Client: The residue that stands out at this site is one of the target's phenylalanines, on a helix right beside a second one. What are the target and the starting binder?

Consultant: The target is a predicted Rossmann fold nucleotide-binding protein involved in DNA uptake, from Nitratiruptor tergarcus. The binder is a 70-residue minibinder. Structures and binding outcomes alike are computed, and however plausible they look, none has been measured.

Target sequence: MKIAITGHVNIEKANGKKLIDYRKYDEEVFEKVYEEIALMMEKVFEDLHIEKNDVVLISGMARGVDEIFALYAMNNGLPLFAAIPHKIYWHKARKESAIRYDEILEYAKKSAGFQEISKNYKNIGSSFFARNQFMVDMADIVISYMKYNSPGTMDTIKRAKEAGKYYGNVLDLITK

Starting binder sequence: MTANEIGVILYELLEGPDDWLMMAYLFYAQKQKKKGKKIDVKELKKYAKEFQPLDKSEEKALDKLEKKLK

Structure prediction before any mutation:
Amino acid sequence: MKIAITGHVNIEKANGKKLIDYRKYDEEVFEKVYEEIALMMEKVFEDLHIEKNDVVLISGMARGVDEIFALYAMNNGLPLFAAIPHKIYWHKARKESAIRYDEILEYAKKSAGFQEISKNYKNIGSSFFARNQFMVDMADIVISYMKYNSPGTMDTIKRAKEAGKYYGNVLDLITK
Amino acid sequence: MTANEIGVILYELLEGPDDWLMMAYLFYAQKQKKKGKKIDVKELKKYAKEFQPLDKSEEKALDKLEKKLK
């Protein structure tokens, strides 16, 4: 089973903190988001009667939720697929890519693989929209970490709902 | 200047984790295209603020964008 996540780049803001340095996480926020993601995954495994070793996790390789989901995959030895909007996403002074991008990408390459959706970031609309759609198309289900309205997260949720693949959001999943 | 060209300029001016602002721009640009209207940075700011406040660096990037579109 293939499980994609969508969620915030700025997890600090989503959890009542200010983002001060894009190359770091607030440690309390990081630990909270990691635990909430782990609880979401435990709920999904229980509800769907899925063996932990029978999944592939899909990450968009952004800072925040995407990265933490990828780190969850790595920490648990689960196969990871990396969906990257364009070739130089992590490169040119971009603060929105995963902080441990190279390490995560190497793990994805050795497990479930990766795909660069656009060859050139000059097609901005096609790279971000196409990455979101590609993740939904590849996934069997999509879960979300959205605590406030965010256009990128809302876009992926909308696509997942249209495909009948949206499973649920963080607060709904972890409280039940 | 096309909506895509304007989007590239905005993306290059931004310094932060601003996927949200780029997505807001793309939605705004689609709305303007449907209405036959051009991109107006003051209108873009108002639209983006429906989702969340702009920080100082985002404000600066949009101000620079506005100057480039004149």

Client: How does the starting design meet those phenylalanines?

Consultant: They are the target's Phe128 and Phe129. In the model, the binder's Met23 packs on both, and on the target's Pro151, Gly152 and Asp155. The binder's Leu26 adds to Phe129, and its Tyr11 reaches Phe128, His86 and Tyr121. The starting design is the first reference, and each candidate is compared with the reference of the moment.

Client: Take helix 2 of the binder, and the swap L26M. Is that candidate predicted to bind the target more strongly?

Consultant: No, it appears comparable, so the reference stays. Leu26 packs on the target's Gly125 and Phe129, and Met26 does the same. Elsewhere, the binder's Asn4 loses a hydrogen bond to the backbone of the target's Lys122, and Tyr11 loses its packing on Phe128. Both side chains are nonpolar and similar in size, which probably explains the small effect.

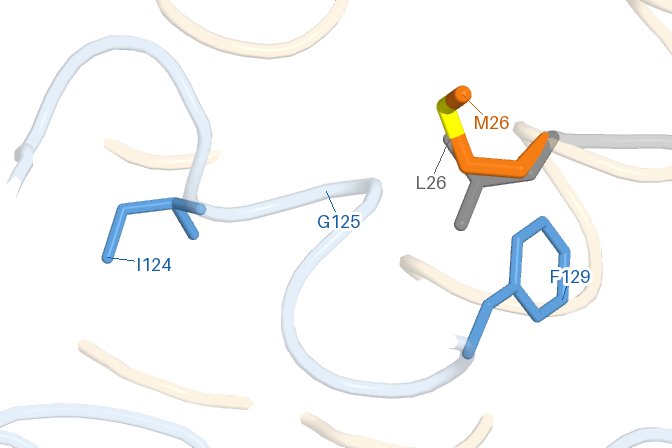
L26M, with the old side chain in gray, the new one in orange and the target's Ile124, Gly125 and Phe129 in blue. These views use one predicted model apiece and draw its polar contacts as dashes; the discussion ignores those that don't recur across predictions.

Client: Also on helix 2, M23L. Where does it land relative to the reference?

Consultant: Below it, by prediction, and the reference is unchanged. Met23 touches Phe128, Phe129, Pro151, Gly152 and Asp155 of the target. The model gives no dependable placement for the leucine version, so its contacts can't be compared. Leucine is also nonpolar but shorter, and may fill this broad patch less well.

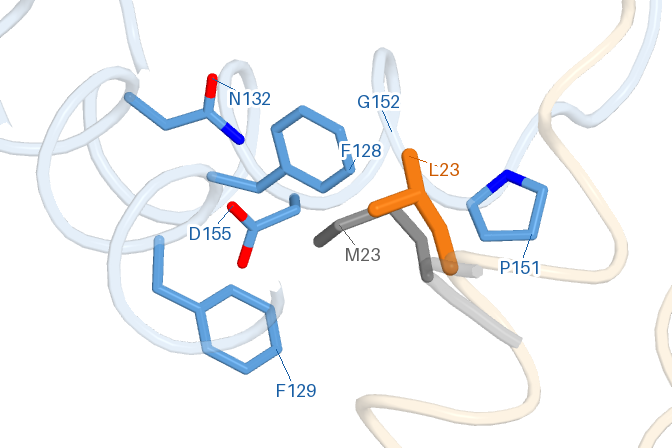
M23L beside the target's Phe128, Phe129, Asn132, Pro151, Gly152 and Asp155.

Client: On helix 3, F51M trades an aromatic ring for a flexible chain. Is it an improvement over the reference?

Consultant: No, it's a step backward in the predictions, and the reference holds. Phe51 packs on the target's Pro151. With methionine the modelled pose is too uncertain to read. Losing the flat ring against the proline is a possible reason, though no contacts confirm it.

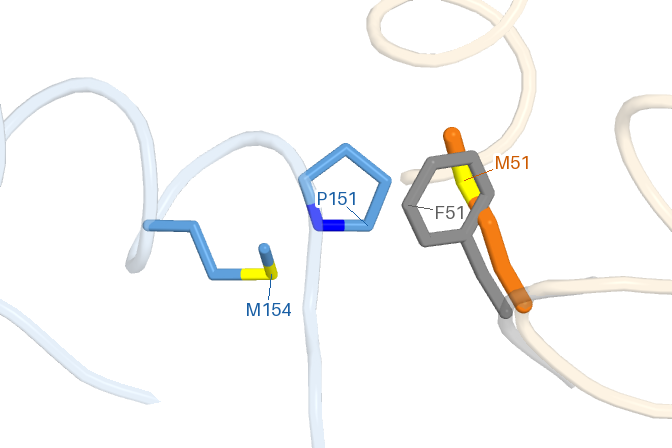
F51M, with the variant laid onto the earlier design's pose, near the target's Pro151 and Met154.

Client: Back to position 23, now with a charge: M23D. If that were the only difference from the reference, would binding remain the same?

Consultant: No, it would be expected to decrease, so Met23 stays. Again the model fails to settle on a trustworthy pose. Aspartate is short and negatively charged, a poor match for two phenylalanines and a proline, and the target's own Asp155 is close by. That is the likely trouble.

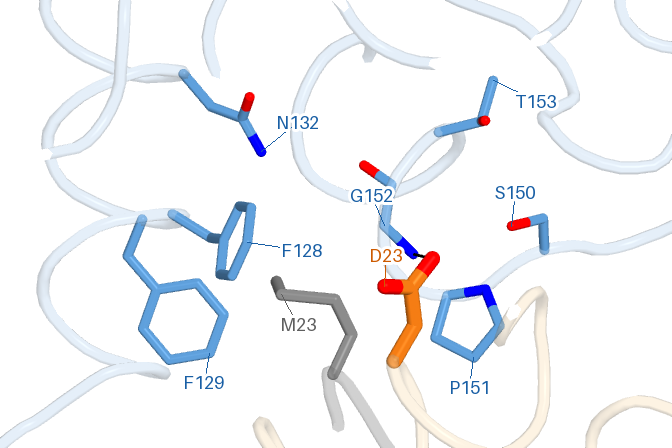
M23D beside the target's Phe128, Phe129, Asn132, Ser150, Pro151, Gly152 and Thr153.

Client: Helix 1 has a glycine at position 7. Is the G7E candidate predicted to bind more strongly?

Consultant: No, it appears to bind more weakly, and the reference is kept. Gly7 has only a slight contact with the target's Ile124. The glutamate version has no reliable pose. A larger, charged side chain next to a nonpolar isoleucine probably fits badly, but size and charge can't be separated here.

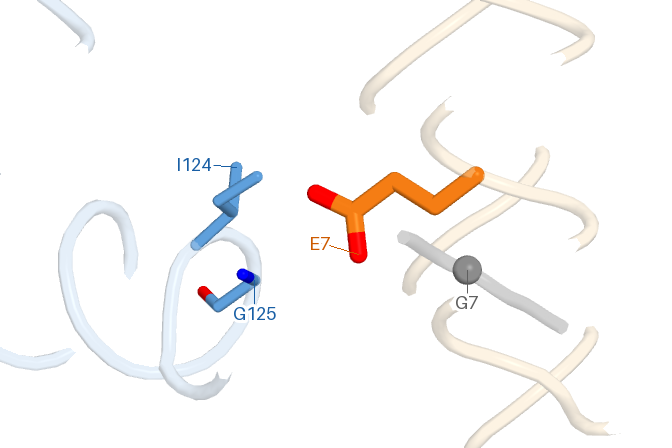
G7E beside the target's Ile124 and Gly125.

Client: In the loop before helix 4, consider D55T. Where does this one land?

Consultant: Far above the reference, by prediction, so it becomes the new reference. Asp55 makes only a marginal contact with the target's Tyr22, while Thr55 packs on it. Elsewhere, the backbone of the binder's Gly16 gains a hydrogen bond to the target's Lys92, Pro17 packs on Tyr89, and Asp19 packs on Ala62. An uncharged side chain probably sits more easily against the tyrosine, though the distant gains may matter too.

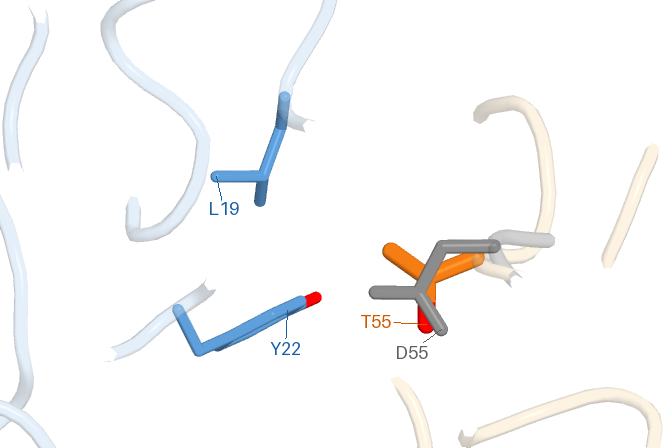
D55T, with the old binder laid onto the new pose, near the target's Leu19 and Tyr22.

Client: With Thr55 in place, helix 4 offers E58L. Is it an improvement over the reference?

Consultant: No, it's a large step backward in the predictions, and Glu58 remains. Glu58 hydrogen-bonds to the target's Tyr22 and packs on it. The leucine version has no pose firm enough to interpret. Leucine's side chain can't form a hydrogen bond, which may account for much of the loss.

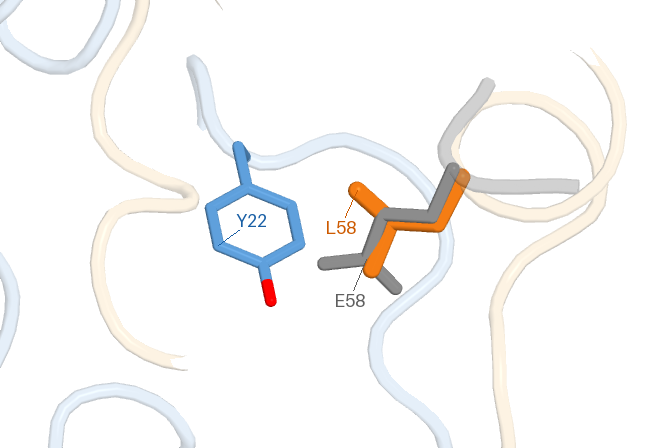
E58L, with the variant laid onto the earlier design's pose, near the target's Tyr22.

Client: Then the loop between helices 1 and 2, and G16L. If it were the only difference, would binding remain the same?

Consultant: No, it would be predicted to decrease greatly, so Gly16 stays. In the reference, the glycine's backbone hydrogen-bonds to the target's Lys92. The leucine version can't be placed with any confidence. Leucine puts a bulky side chain where there was none, and crowding is a reasonable guess.

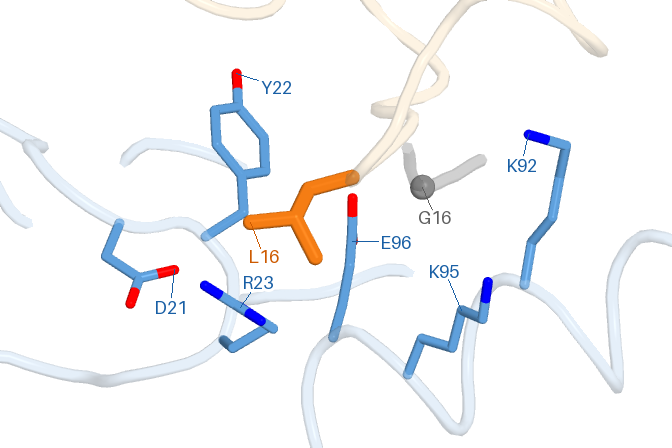
G16L, with the variant laid onto the earlier design's pose, near the target's Asp21, Tyr22, Arg23, Lys92, Lys95 and Glu96.

Client: On helix 1, does Y11M appear to bind more strongly?

Consultant: No, it's predicted to bind much more weakly, and the reference doesn't move. Tyr11 is busy: it hydrogen-bonds to the target's His86 and packs on His86, Lys92, Tyr121, Ile124 and Phe128, while its backbone hydrogen-bonds to Lys92. For Met11 the model offers no clear pose. Methionine has neither the ring nor the hydroxyl, and this swap alone can't say which matters.

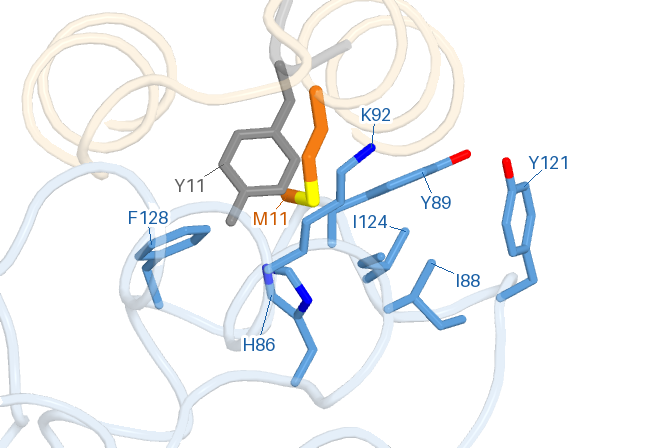
Y11M beside the target's His86, Ile88, Tyr89, Lys92, Tyr121, Ile124 and Phe128.

Client: At the start of helix 2, D19E keeps the charge and lengthens the side chain. Where does it land?

Consultant: Above the reference, according to the predictions, and it's carried forward as the new one. Asp19 and Glu19 both form a salt bridge with the target's Arg131, hydrogen-bond to Tyr89 and pack on Phe128. Glu19 gives up packing on Ala62 and Tyr89, and the binder's Val8 loses its contact with Ile124. The contact list, if anything shorter, doesn't explain the gain.

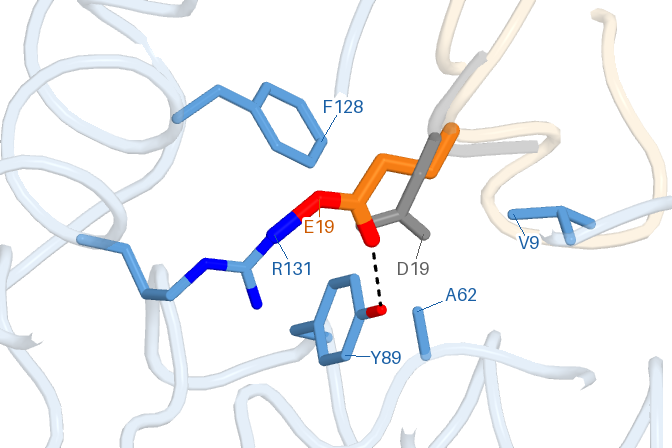
D19E beside the target's Val9, Ala62, Tyr89, Phe128 and Arg131.

Client: Y11F keeps the ring and removes only the hydroxyl. Is it an improvement?

Consultant: No, it's a large step backward by prediction, and Tyr11 is retained. Phe11 still packs on the target's Lys92 and Ile124, keeps the backbone hydrogen bond to Lys92, and newly packs on Tyr89. It loses the hydrogen bond to His86 and the packing on His86, Tyr121 and Phe128. Two neighbors lose contacts as well: Pro17 with Lys92, and Leu26 with Phe128. The ring alone doesn't seem to be enough, and the missing hydroxyl is the likely cause.

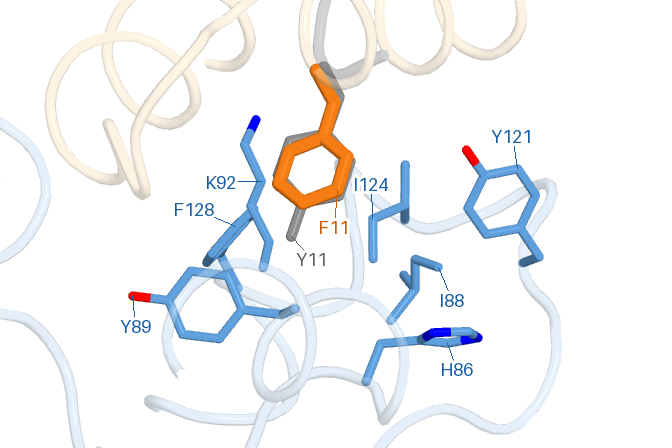
Y11F beside the target's His86, Ile88, Tyr89, Lys92, Tyr121, Ile124 and Phe128.

Client: Position 19 again, this time nonpolar: E19V. Would binding remain the same if nothing else differed?

Consultant: No, it would be expected to fall sharply, so Glu19 stays. Val19 still packs on the target's Phe128 but has lost the salt bridge with Arg131 and the hydrogen bond to Tyr89. Tyr11 and Glu12 also stop packing on Tyr121, and Gly16's backbone bond to Lys92 disappears. An uncharged side chain can't pair with the arginine, which is probably a large part of the drop.

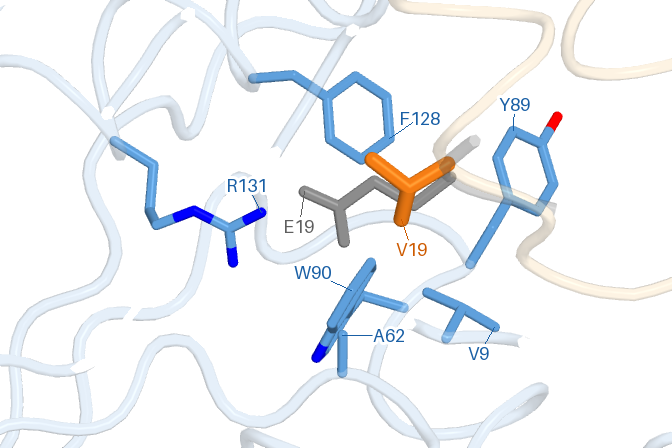
E19V beside the target's Val9, Ala62, Tyr89, Trp90, Phe128 and Arg131.

Client: On helix 4, E58K reverses the charge. Is it predicted to bind more strongly?

Consultant: No, it appears to bind much more weakly, and the reference stands. Glu58's hydrogen bond to the target's Tyr22 is gone, and Lys58 has only a faint contact with that residue. Losing the bond is the plainest explanation, and it would suit E58L too.

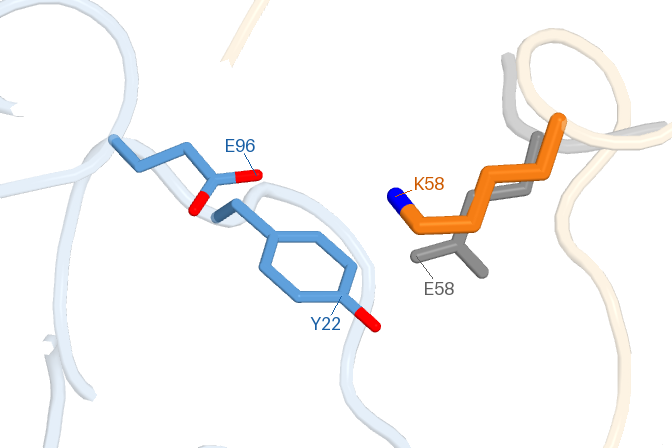
E58K beside the target's Tyr22 and Glu96.

Client: Y11H gives position 11 a smaller ring that can still hydrogen-bond. Where does it land?

Consultant: Far below the reference, by prediction, so Tyr11 survives again. His11 keeps the hydrogen bond to the target's His86, the packing on His86, Lys92 and Ile124, and the backbone bond to Lys92. It loses Tyr121 and Phe128. Gly16's backbone bond to Lys92 and Pro17's packing on Lys92 go too. The smaller ring probably covers too little, so the hydrogen bond doesn't seem sufficient by itself either.

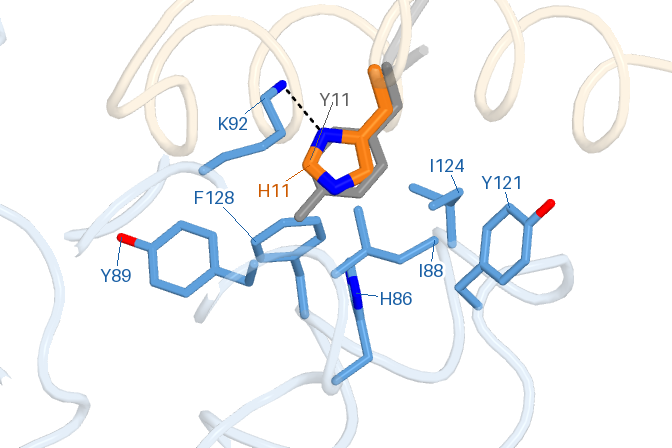
Y11H beside the target's His86, Ile88, Tyr89, Lys92, Tyr121, Ile124 and Phe128.

Client: And E58H, is that an improvement over the reference?

Consultant: No, it's another large step backward in the predictions, and Glu58 is kept. His58 packs on the target's Tyr22 but lacks glutamate's hydrogen bond to it. Elsewhere, Tyr11 gains packing on Ile88 while Glu12 loses Tyr121. As with leucine and lysine, the lost hydrogen bond is the likely reason, and packing doesn't appear to make up for it.

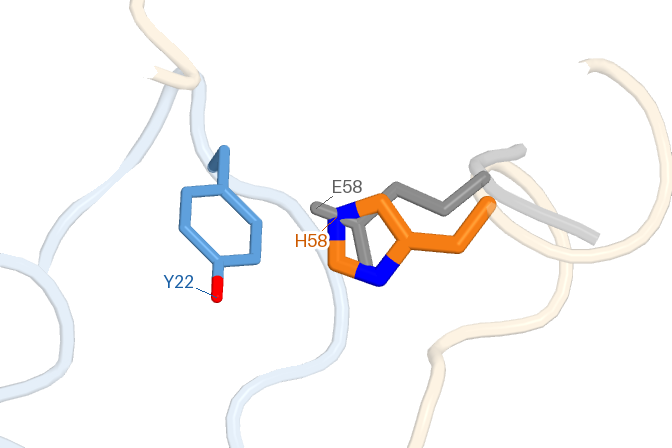
E58H beside the target's Tyr22.

Client: Helix 2 also carries a tryptophan. If W20F were the only difference, would binding remain the same?

Consultant: No, it would be predicted to increase, and the candidate becomes the reference. Trp20 hydrogen-bonds to the target's Tyr22, while Phe20 packs on Pro151 instead. The binder's Gln52 now hydrogen-bonds to Tyr22, and Pro17 packs on Arg23 and Arg63. In exchange, Gly16's backbone bond to Lys92 and Pro17's contact with Tyr89 are lost. Phenylalanine is smaller and purely nonpolar, which may suit the proline, but the contacts don't show which change matters most.

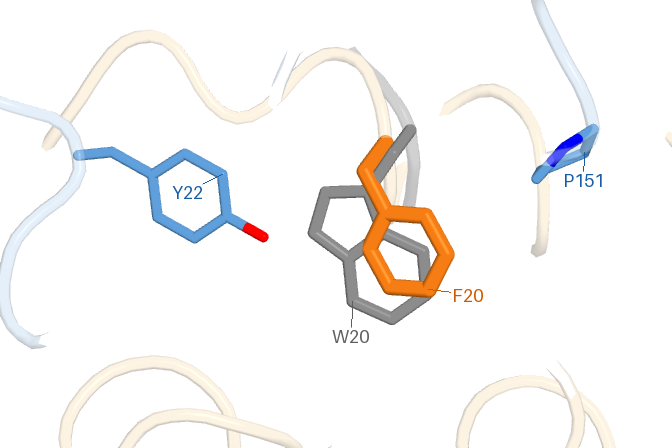
W20F beside the target's Tyr22 and Pro151.

Client: Which design is best overall?

Consultant: The one carrying D55T, D19E and W20F together, predicted to bind far better than the starting design.

Final binder sequence: MTANEIGVILYELLEGPDEFLMMAYLFYAQKQKKKGKKIDVKELKKYAKEFQPLTKSEEKALDKLEKKLK

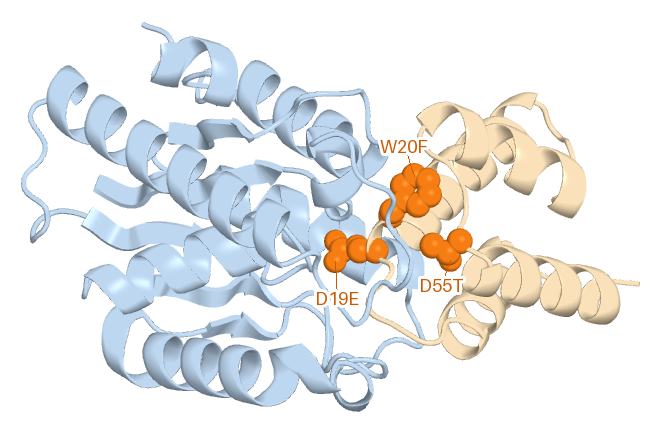
The whole final complex, with the target in pale blue, the binder in pale orange and the side chains that differ from the start as orange spheres.

Client: So what does this target want from a binder?

Consultant: The predictions favor a nonpolar core on helix 2. Met23 covers the target's Phe128, Phe129 and Pro151, and both leucine and aspartate do worse there. Position 26 is more forgiving, since leucine and methionine come out level. Phe20 and Phe51 both pack on Pro151, and each is favored over the one alternative tried.

Client: And the polar positions?

Consultant: Position 11 favors a full tyrosine, with its hydroxyl near the target's His86 and its ring reaching Tyr121 and Phe128. Methionine, phenylalanine and histidine all fall far short. Position 19 favors a negative charge facing Arg131, with glutamate ahead of aspartate for reasons the contacts leave open. Position 58 favors glutamate, hydrogen-bonded to Tyr22. Beside it, uncharged Thr55 is favored over aspartate.

Client: What should a designer avoid?

Consultant: Charge against the phenylalanine patch, loss of the negative charge at 19, and replacements at 58 that give up the bond to Tyr22. Gly7 and Gly16 are best left small, though only one larger residue was tried at each. Gly16's backbone bond to Lys92 looks dispensable, because the final design lacks it.